The binder covers a surface of a LytTR family transcriptional regulator from Bacteroidota where hydrophobic side chains on β-strands meet loops rich in proline and arginine. All structures and binding effects described here are computed, and none is measured.

Target sequence: MIHISRSLPLPRPELVIRLESDASYTNIYYKNQPRPVLMSRTLLHFQRGLPSFWRVSKSALVNPAYVVGIVREDKKYYVRMTDDTLVLIARRRQEETLAALKAISQSD

Starting binder, a helical miniprotein of 71 residues: NSETAEEQLRAVMRLEGVDPERLVRRHVESYANWRASGPEAAREITAFFAREYGVDPEPLAELLEAAVRAQ

This is the structural model for those sequences.
């Protein structure tokens, strides 16, 4: 729906679970793929084409369609993904991420 | 136009700071996995890589196919 301003940056974006920044690289995790696709691009580069994804930290962009919930452990908050990955939520992003999850849960 | 497709691709990748042989090793496994889903999936992932690296998809597909066969 919101790819009018530019073409989608990723093939099959509906199958993308999350993206993770590692220094100058981005790992793109796909459902049903054994390994991520590794690109020499910033997370911001891909975020521009994925407006519905949640930026939960400087290093992580998650697809809400694959979010199971929020987990609190040792005073930190994580997004739990459908593949059981725990993605740390930066302190500055905690309130907005929790609100976004609550909004999806209540609107469903 | 006198450069081979591989030489052209190598030149672009070096400008972006990526060793072409390392790029092939990085992507050949992902390409193979997508390829196993059918020719449409292979074209989709190749088009994505080509767009991201600023090269034509045909020479990139040739490079990736050669890499798959070499495994």
């Amino acid at each position: 729906m919101i790819h009018i301003s530019r073409s989608l940056p990723l093939p099959r974006p509906e199958l993308v679970i999350r993206l993770e920044s590692d220094a100058s690289y981005t790992n793109i995790y796909y459902k049903n793929q054994p390994r991520p696709v590794l690109m020499s691009r910033t997370l911001l580069h891909f975020q521009r084409g994925l407006p519905s994804f949640w930026r939960v930290s400087k290093s992580a962009l998650v697809n809400p369609a694959y979010v199971v919930g929020i987990v609190r452990e040792d005073k930190k908050y994580y997004v739990r993904m459908t593949d059981d990955t725990l993605v740390l939520i930066a302190r500055r992003r905690q309130e907005e991420t929790l609100a976004a999850l609550k909004a999806i849960s209540q609107s469903d | 136009n006198s450069e081979t497709a591989e030489e052209q691709l190598r030149a672009v990748m070096r400008l972006e700071g990526v060793d072409p042989e390392r790029l092939v090793r990085r992507h050949v496994e992902s390409y193979a996995n997508w390829r196993a889903s059918g020719p449409e999936a292979a074209r989709e992932i190749t088009a994505f890589f080509a767009r991201e690296y600023g090269v034509d998809p045909e020479p990139l597909a040739e490079l990736l196919e050669a890499a798959v066969r070499a495994q």

At the outset, binder helix 3 sets Phe48 and Phe49 against the patch around target Met39, while its Glu44 and Glu52 pair with target Arg12 and Arg41. Helix 2 runs past target residues Gln33 to Leu38. Each mutant is compared with the parent sequence, meaning the best design up to that point.

## Mutant 1: R26K

R26K, in helix 2, is expected to leave affinity about the same. Binder Arg26 rests against target Tyr25 and Leu38, whereas lysine forms a hydrogen bond to target Ser40. The positive charge is conserved, and one interaction may compensate for the other. The parent sequence keeps arginine.

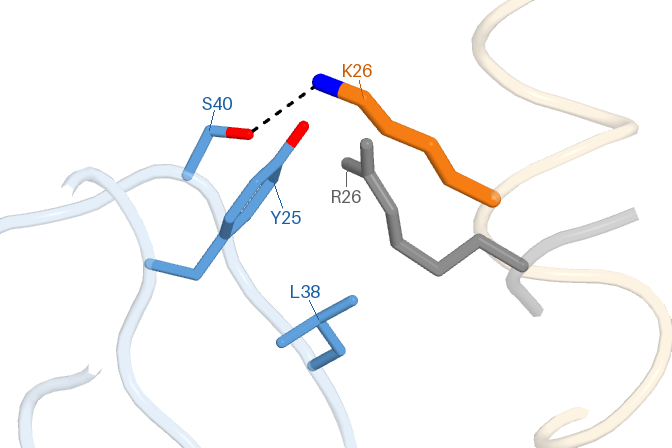
R26K is shown with target Tyr25, Leu38 and Ser40, with the old side chain gray, the new one orange and target residues blue. Throughout, dashed lines are the polar contacts of just the one model drawn; the discussion ignores those that don't recur across predictions.

## Mutant 2: E44G

In helix 3, E44G is computed to be unfavorable. Binder Glu44 forms a salt bridge with target Arg12, and the glycine mutant cannot be placed reliably on the target. Glycine removes the charge and also tends to destabilize helices, so either effect could contribute. Glutamate stays.

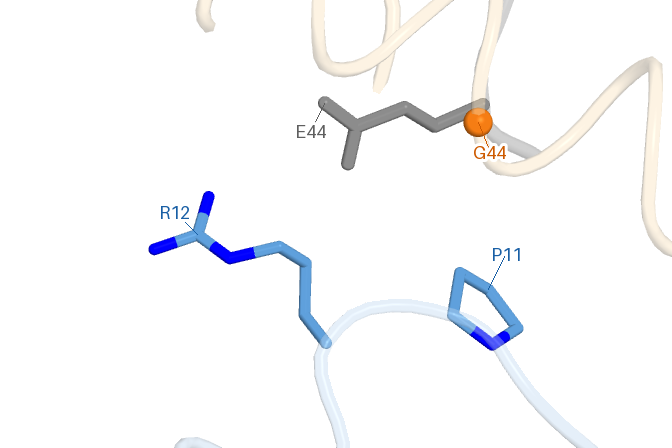
E44G is shown beside target Pro11 and Arg12.

## Mutant 3: E16K

The charge reversal E16K is expected to enhance affinity. Neither residue at this helix 1 position makes a lasting contact with the target, and elsewhere binder Glu52 loses its hydrogen bond to target His45. The contacts do not explain the gain. E16K enters the parent sequence.

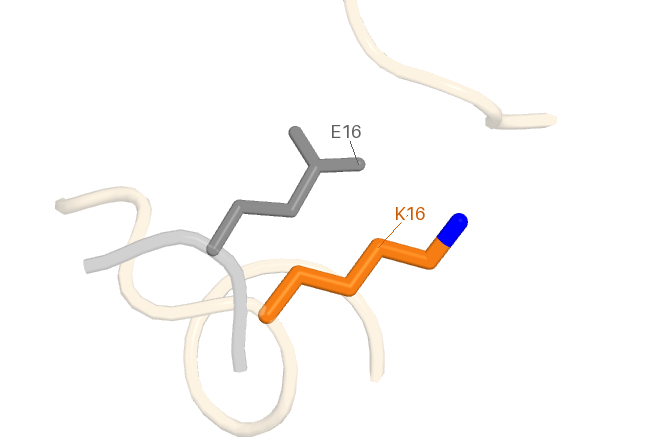
E16K is shown with the old binder laid onto the new pose and no target residue near enough to draw.

## Mutant 4: F48D

F48D is computed to be strongly unfavorable. From helix 3, binder Phe48 nestles among target Leu10, Pro11, Met39 and Phe46, but with aspartate no dependable binding arrangement emerges. A short, charged side chain is probably costly to bury in this nonpolar patch, since it must give up its surrounding water. The substitution is dropped.

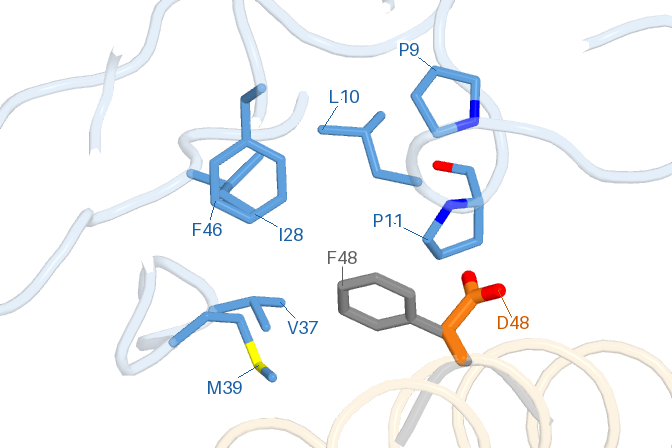
The F48D mutant is laid onto the earlier design's pose, near target residues including Leu10, Pro11, Met39 and Phe46.

## Mutant 5: E29Q

Exchanging an acid for an amide in helix 2, E29Q is computed to be favorable. Binder Glu29 lies against target Arg35 and forms a salt bridge with it, while glutamine only grazes that residue. Losing these contacts offers no clear reason for the gain, but it shows that a modelled salt bridge need not be an asset. E29Q is carried forward.

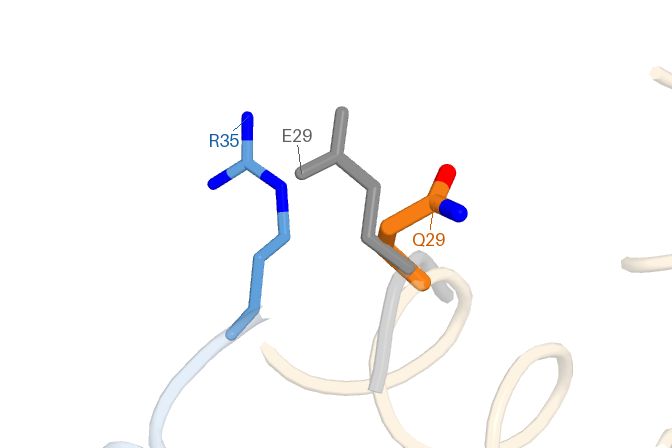
E29Q is shown next to target Arg35.

## Mutant 6: E40R

E40R, in helix 3, is expected to reduce affinity. Binder Glu40 just brushes target Arg12, and its replacement finds no persistent partner. Charges act at a distance, so turning a negative charge positive near target Arg12 may hurt even without direct contact. Glutamate is retained.

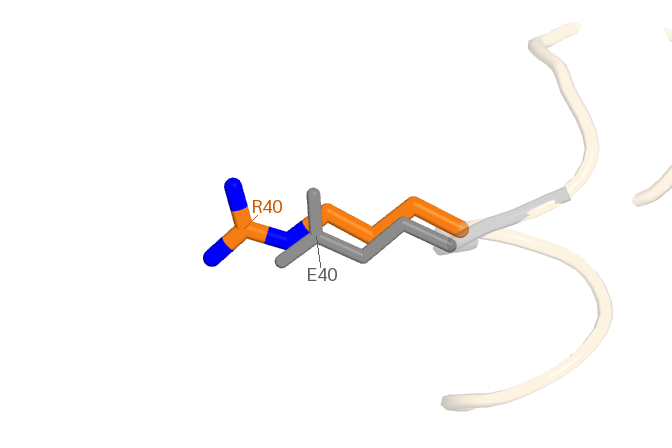
E40R is shown with no target residue close enough to draw.

## Mutant 7: F49W

With F49W, affinity is expected to fall sharply. Binder Phe49 sits on target Val37 and Met39, whereas the tryptophan mutant has no clearly defined placement. Both side chains are aromatic, so the larger double ring may simply be a poor fit against this strand. The parent sequence is unchanged.

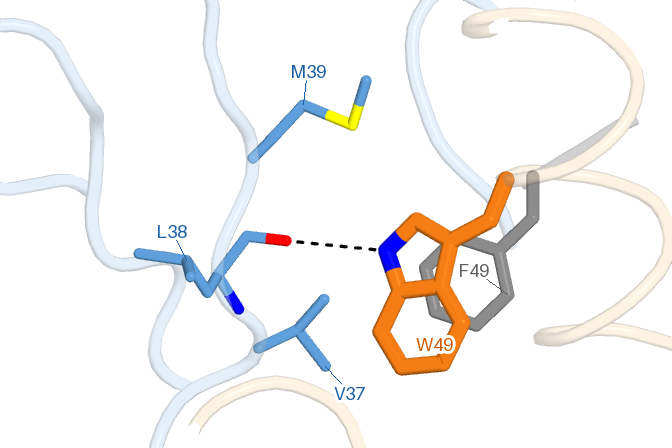
F49W is shown with target Val37, Leu38 and Met39.

## Mutant 8: E44M

E44M is computed to be unfavorable. Binder Glu44 both leans on target Arg12 and pairs with its charge, while methionine touches target Pro11 and Arg12 without a salt bridge. Binder Arg51 also comes near the like-charged target Arg6. Methionine suits helices well, so this result and E44G together suggest that the negative charge matters. Position 44 remains glutamate.

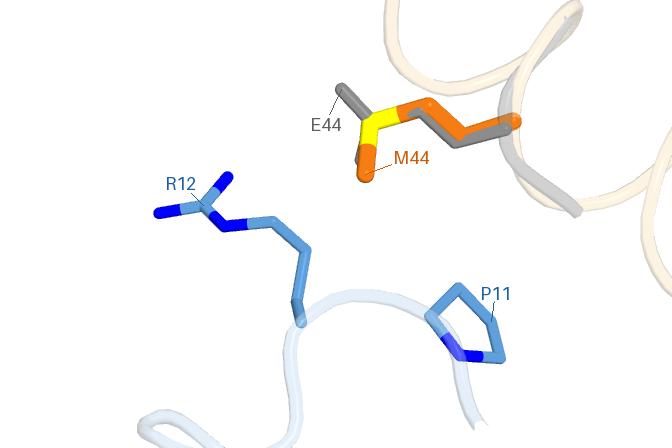
E44M is shown against target Pro11 and Arg12.

## Mutant 9: F48L

F48L is computed to be roughly neutral. Leucine keeps the ring's contacts with target Leu10, Pro11 and Met39 but misses Phe46. Elsewhere, binder Ile45 meets target Val37, and binder Glu52 trades its salt bridge to target Arg41 for hydrogen bonds to target Ser40. Unlike aspartate, leucine seems to supply the nonpolar surface this patch needs. With no gain, phenylalanine stays.

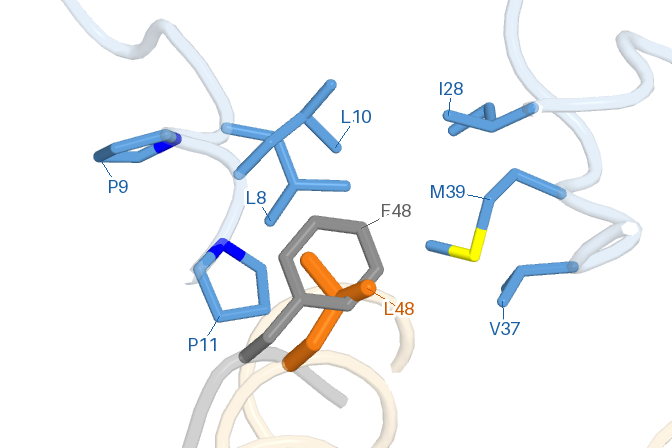
F48L is shown among target residues including Leu10, Pro11 and Met39.

## Mutant 10: N33D

N33D, in helix 2, is expected to enhance affinity greatly. Aspartate preserves the asparagine's contact with target Pro34 and adds a salt bridge to target Arg35, while binder Ile45 settles against target Val37. The likely benefit is a complementary charge gained with almost no change of shape. Given the E29Q result, position 33 appears to be a better place than 29 for an acid facing target Arg35. N33D joins E16K/E29Q in the parent sequence.

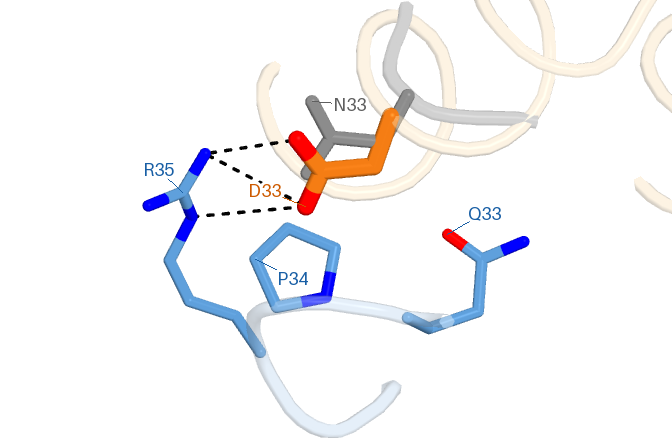
N33D is shown with target Gln33, Pro34 and Arg35.

## Mutant 11: V18G

In the loop before helix 2, V18G is computed to be favorable. Valine has no stable target contact, and glycine only skims target Tyr25. The larger changes are nearby: binder Asp19 gains a backbone hydrogen bond to target Tyr25, and binder Arg22 pairs with target Asp22 and lies against target Leu38. In exchange, binder Arg26 loses a hydrogen bond to target Tyr25, and binder Arg51 stops resting on target Leu8.

Glycine allows backbone angles that valine resists, which may let the loop and the start of helix 2 fit the target more closely. V18G is adopted.

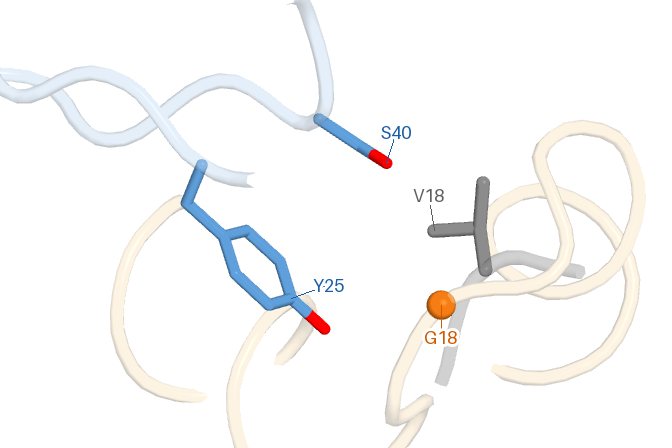
V18G is shown near target Tyr25 and Ser40, with the old binder laid onto the new pose.

## Mutant 12: R26Q

Little change in affinity is expected from R26Q. Binder Arg26 now donates hydrogen bonds to target Asn27 and the backbone of target Pro36, and lies along target Leu38. Glutamine keeps only the Leu38 contact, suggesting that those bonds bring little net benefit, perhaps because water can replace them. Arginine is kept.

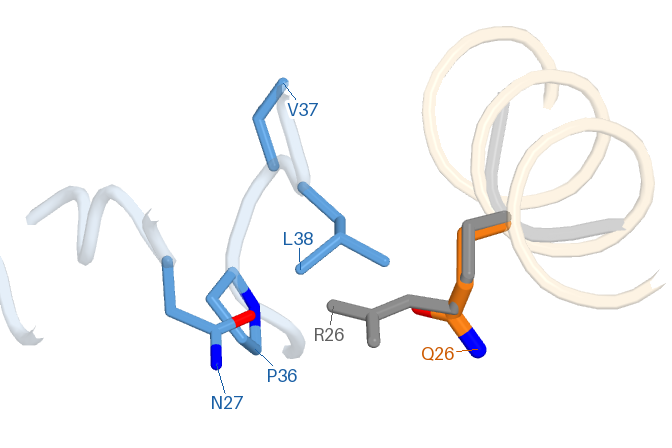
R26Q is shown with target Asn27, Pro36, Val37 and Leu38.

## Mutant 13: F49L

F49L is expected to reduce affinity substantially. Leucine still reaches target Met39 but loses target Val37. The contacts of binder Asp19 and Arg22 that came with V18G also vanish, although binder Arg26, Asp33 and Phe48 gain interactions with target Tyr25, Arg35 and Phe46, respectively. Since both a larger and a smaller hydrophobic residue fare badly, this site probably depends on the shape of phenylalanine, which is retained.

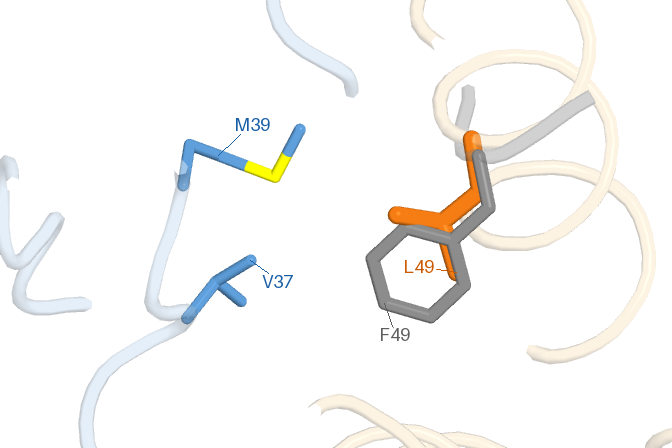
F49L is shown against target Val37 and Met39.

## Mutant 14: R26W

R26W is computed to make little difference. Tryptophan gives up the arginine's hydrogen bonds and lies over target Pro36 and Leu38, while binder Phe48 picks up target Phe46. Lysine, glutamine and tryptophan are all tolerated, so position 26 seems to demand no particular charge or shape. The parent sequence stands.

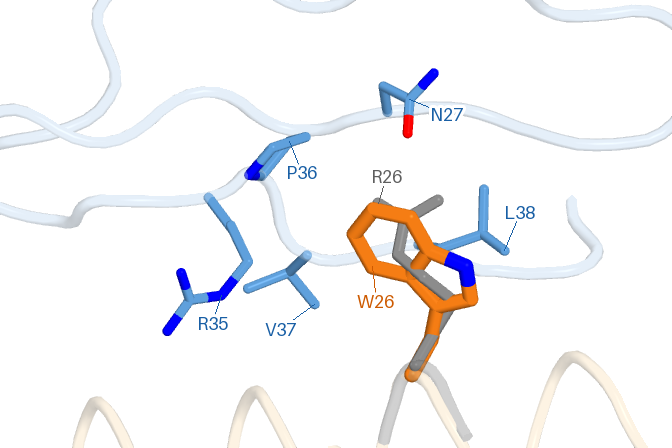
R26W is shown near target residues including Asn27, Pro36 and Leu38.

## Mutant 15: F48V

Predicted affinity holds about steady with F48V. In the current parent sequence, binder Phe48 touches target Leu10, Pro11, Ile28 and Met39, of which valine keeps Pro11 and Met39. Alongside the leucine and aspartate results, this suggests that hydrophobic character matters more here than size. Valine is not carried forward.

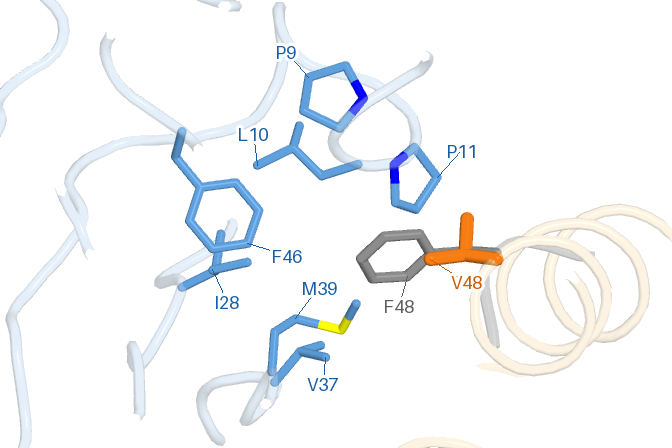
F48V is shown among target residues including Leu10, Pro11, Ile28 and Met39.

## Mutant 16: S37A

At the end of helix 2, S37A is computed to be about neutral. Binder Ser37 forms a hydrogen bond to target Gln33, which alanine hardly reaches. The bond may be worth little, or alanine's preference for helices may offset its loss. Serine remains.

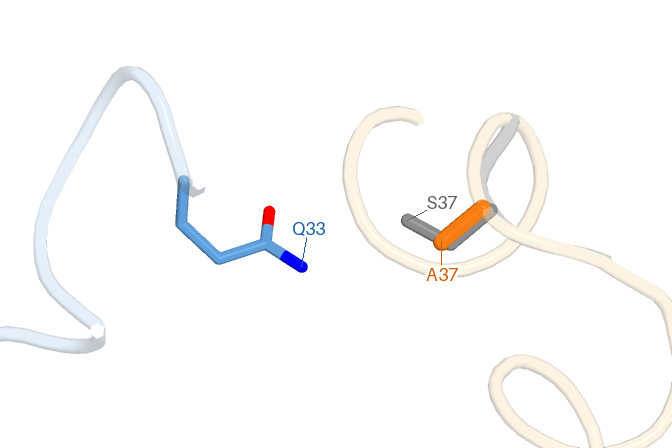
S37A is shown beside target Gln33.

## Mutant 17: A41K

A41K, in helix 3, is computed to be highly unfavorable. Binder Ala41 makes only glancing contact with target Arg12, and lysine puts a positive charge close to that arginine. Binder Asp19 and Arg22 lose their contacts, while binder Arg26, His27 and Arg51 gain ones with target Tyr25, Met39 and the Pro9 backbone, respectively. Repulsion is a plausible cause, consistent with E40R. Alanine is kept.

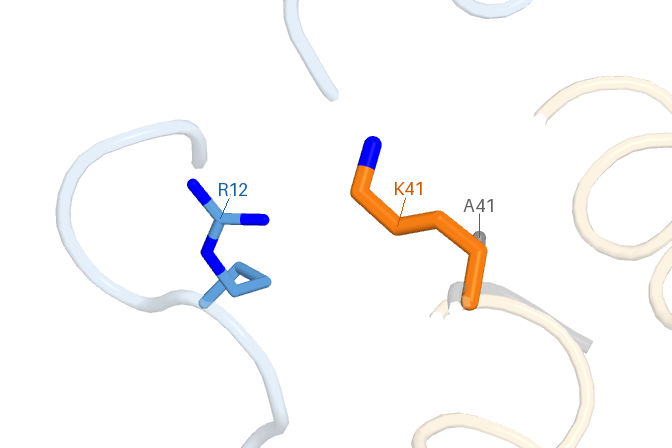
A41K is shown next to target Arg12.

## Mutant 18: Q29Y

Q29Y is expected to reduce affinity markedly. Both glutamine and tyrosine rest on target Arg35, so the local contact does not explain the loss. As with F49L, binder Asp19 and Arg22 disengage while binder Arg26, Asp33 and Phe48 add interactions. The bulky ring may shift how helix 2 sits on the target. The substitution is discarded.

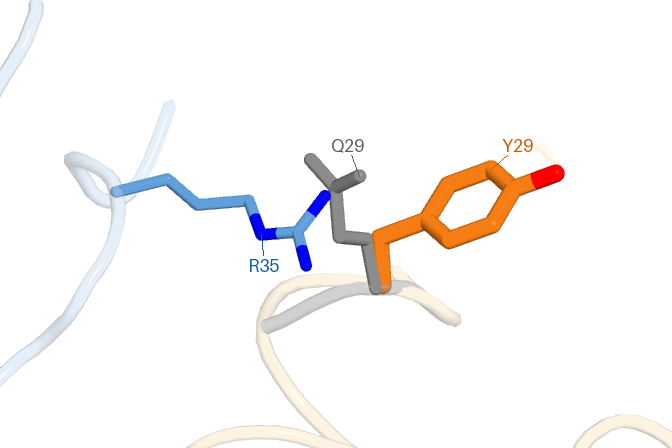
Q29Y is shown with target Arg35.

## What the predictions favor

The best design overall is mutant 11, which carries E16K/V18G/E29Q/N33D. It is computed to be far more favorable than the starting binder, and its interface is predicted with confidence.

Final sequence: NSETAEEQLRAVMRLKGGDPERLVRRHVQSYADWRASGPEAAREITAFFAREYGVDPEPLAELLEAAVRAQ

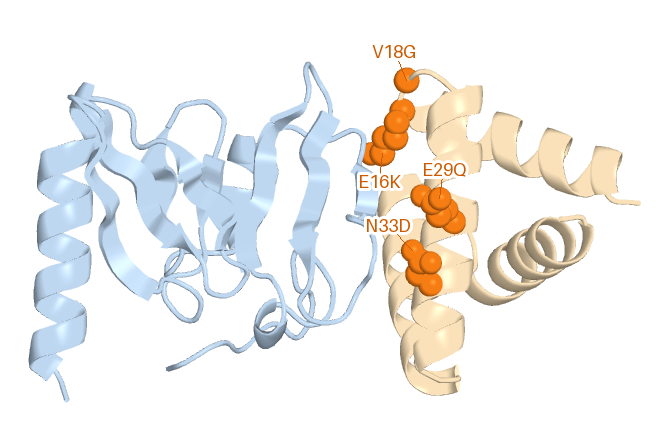
The whole final complex is shown with the target pale blue, the binder pale orange and the side chains that differ from the start as orange spheres.

The predictions favor a hydrophobic center on binder helix 3, facing target Val37 and Met39. Binder position 49 prefers phenylalanine to either leucine or tryptophan, while position 48 accepts phenylalanine, leucine or valine. Binder Trp34 and Glu52 also anchor the modelled interface, though neither is tested by substitution.

Around that center, the predictions favor acids at binder positions 33 and 44, opposite target Arg35 and Arg12. At binder position 29, glutamine does better than glutamate or tyrosine. Glycine is favored at 18, apparently helping binder Asp19 and Arg22 engage the target, and lysine at 16 helps for reasons the contacts do not reveal. Positions 26 and 37 tolerate the substitutions tried.

The changes predicted to be worth avoiding in the binder are aspartate at 48, resizing Phe49, a bulky ring at 29, loss of the acid at 44, and positive charge at 40 or 41, near target Arg12.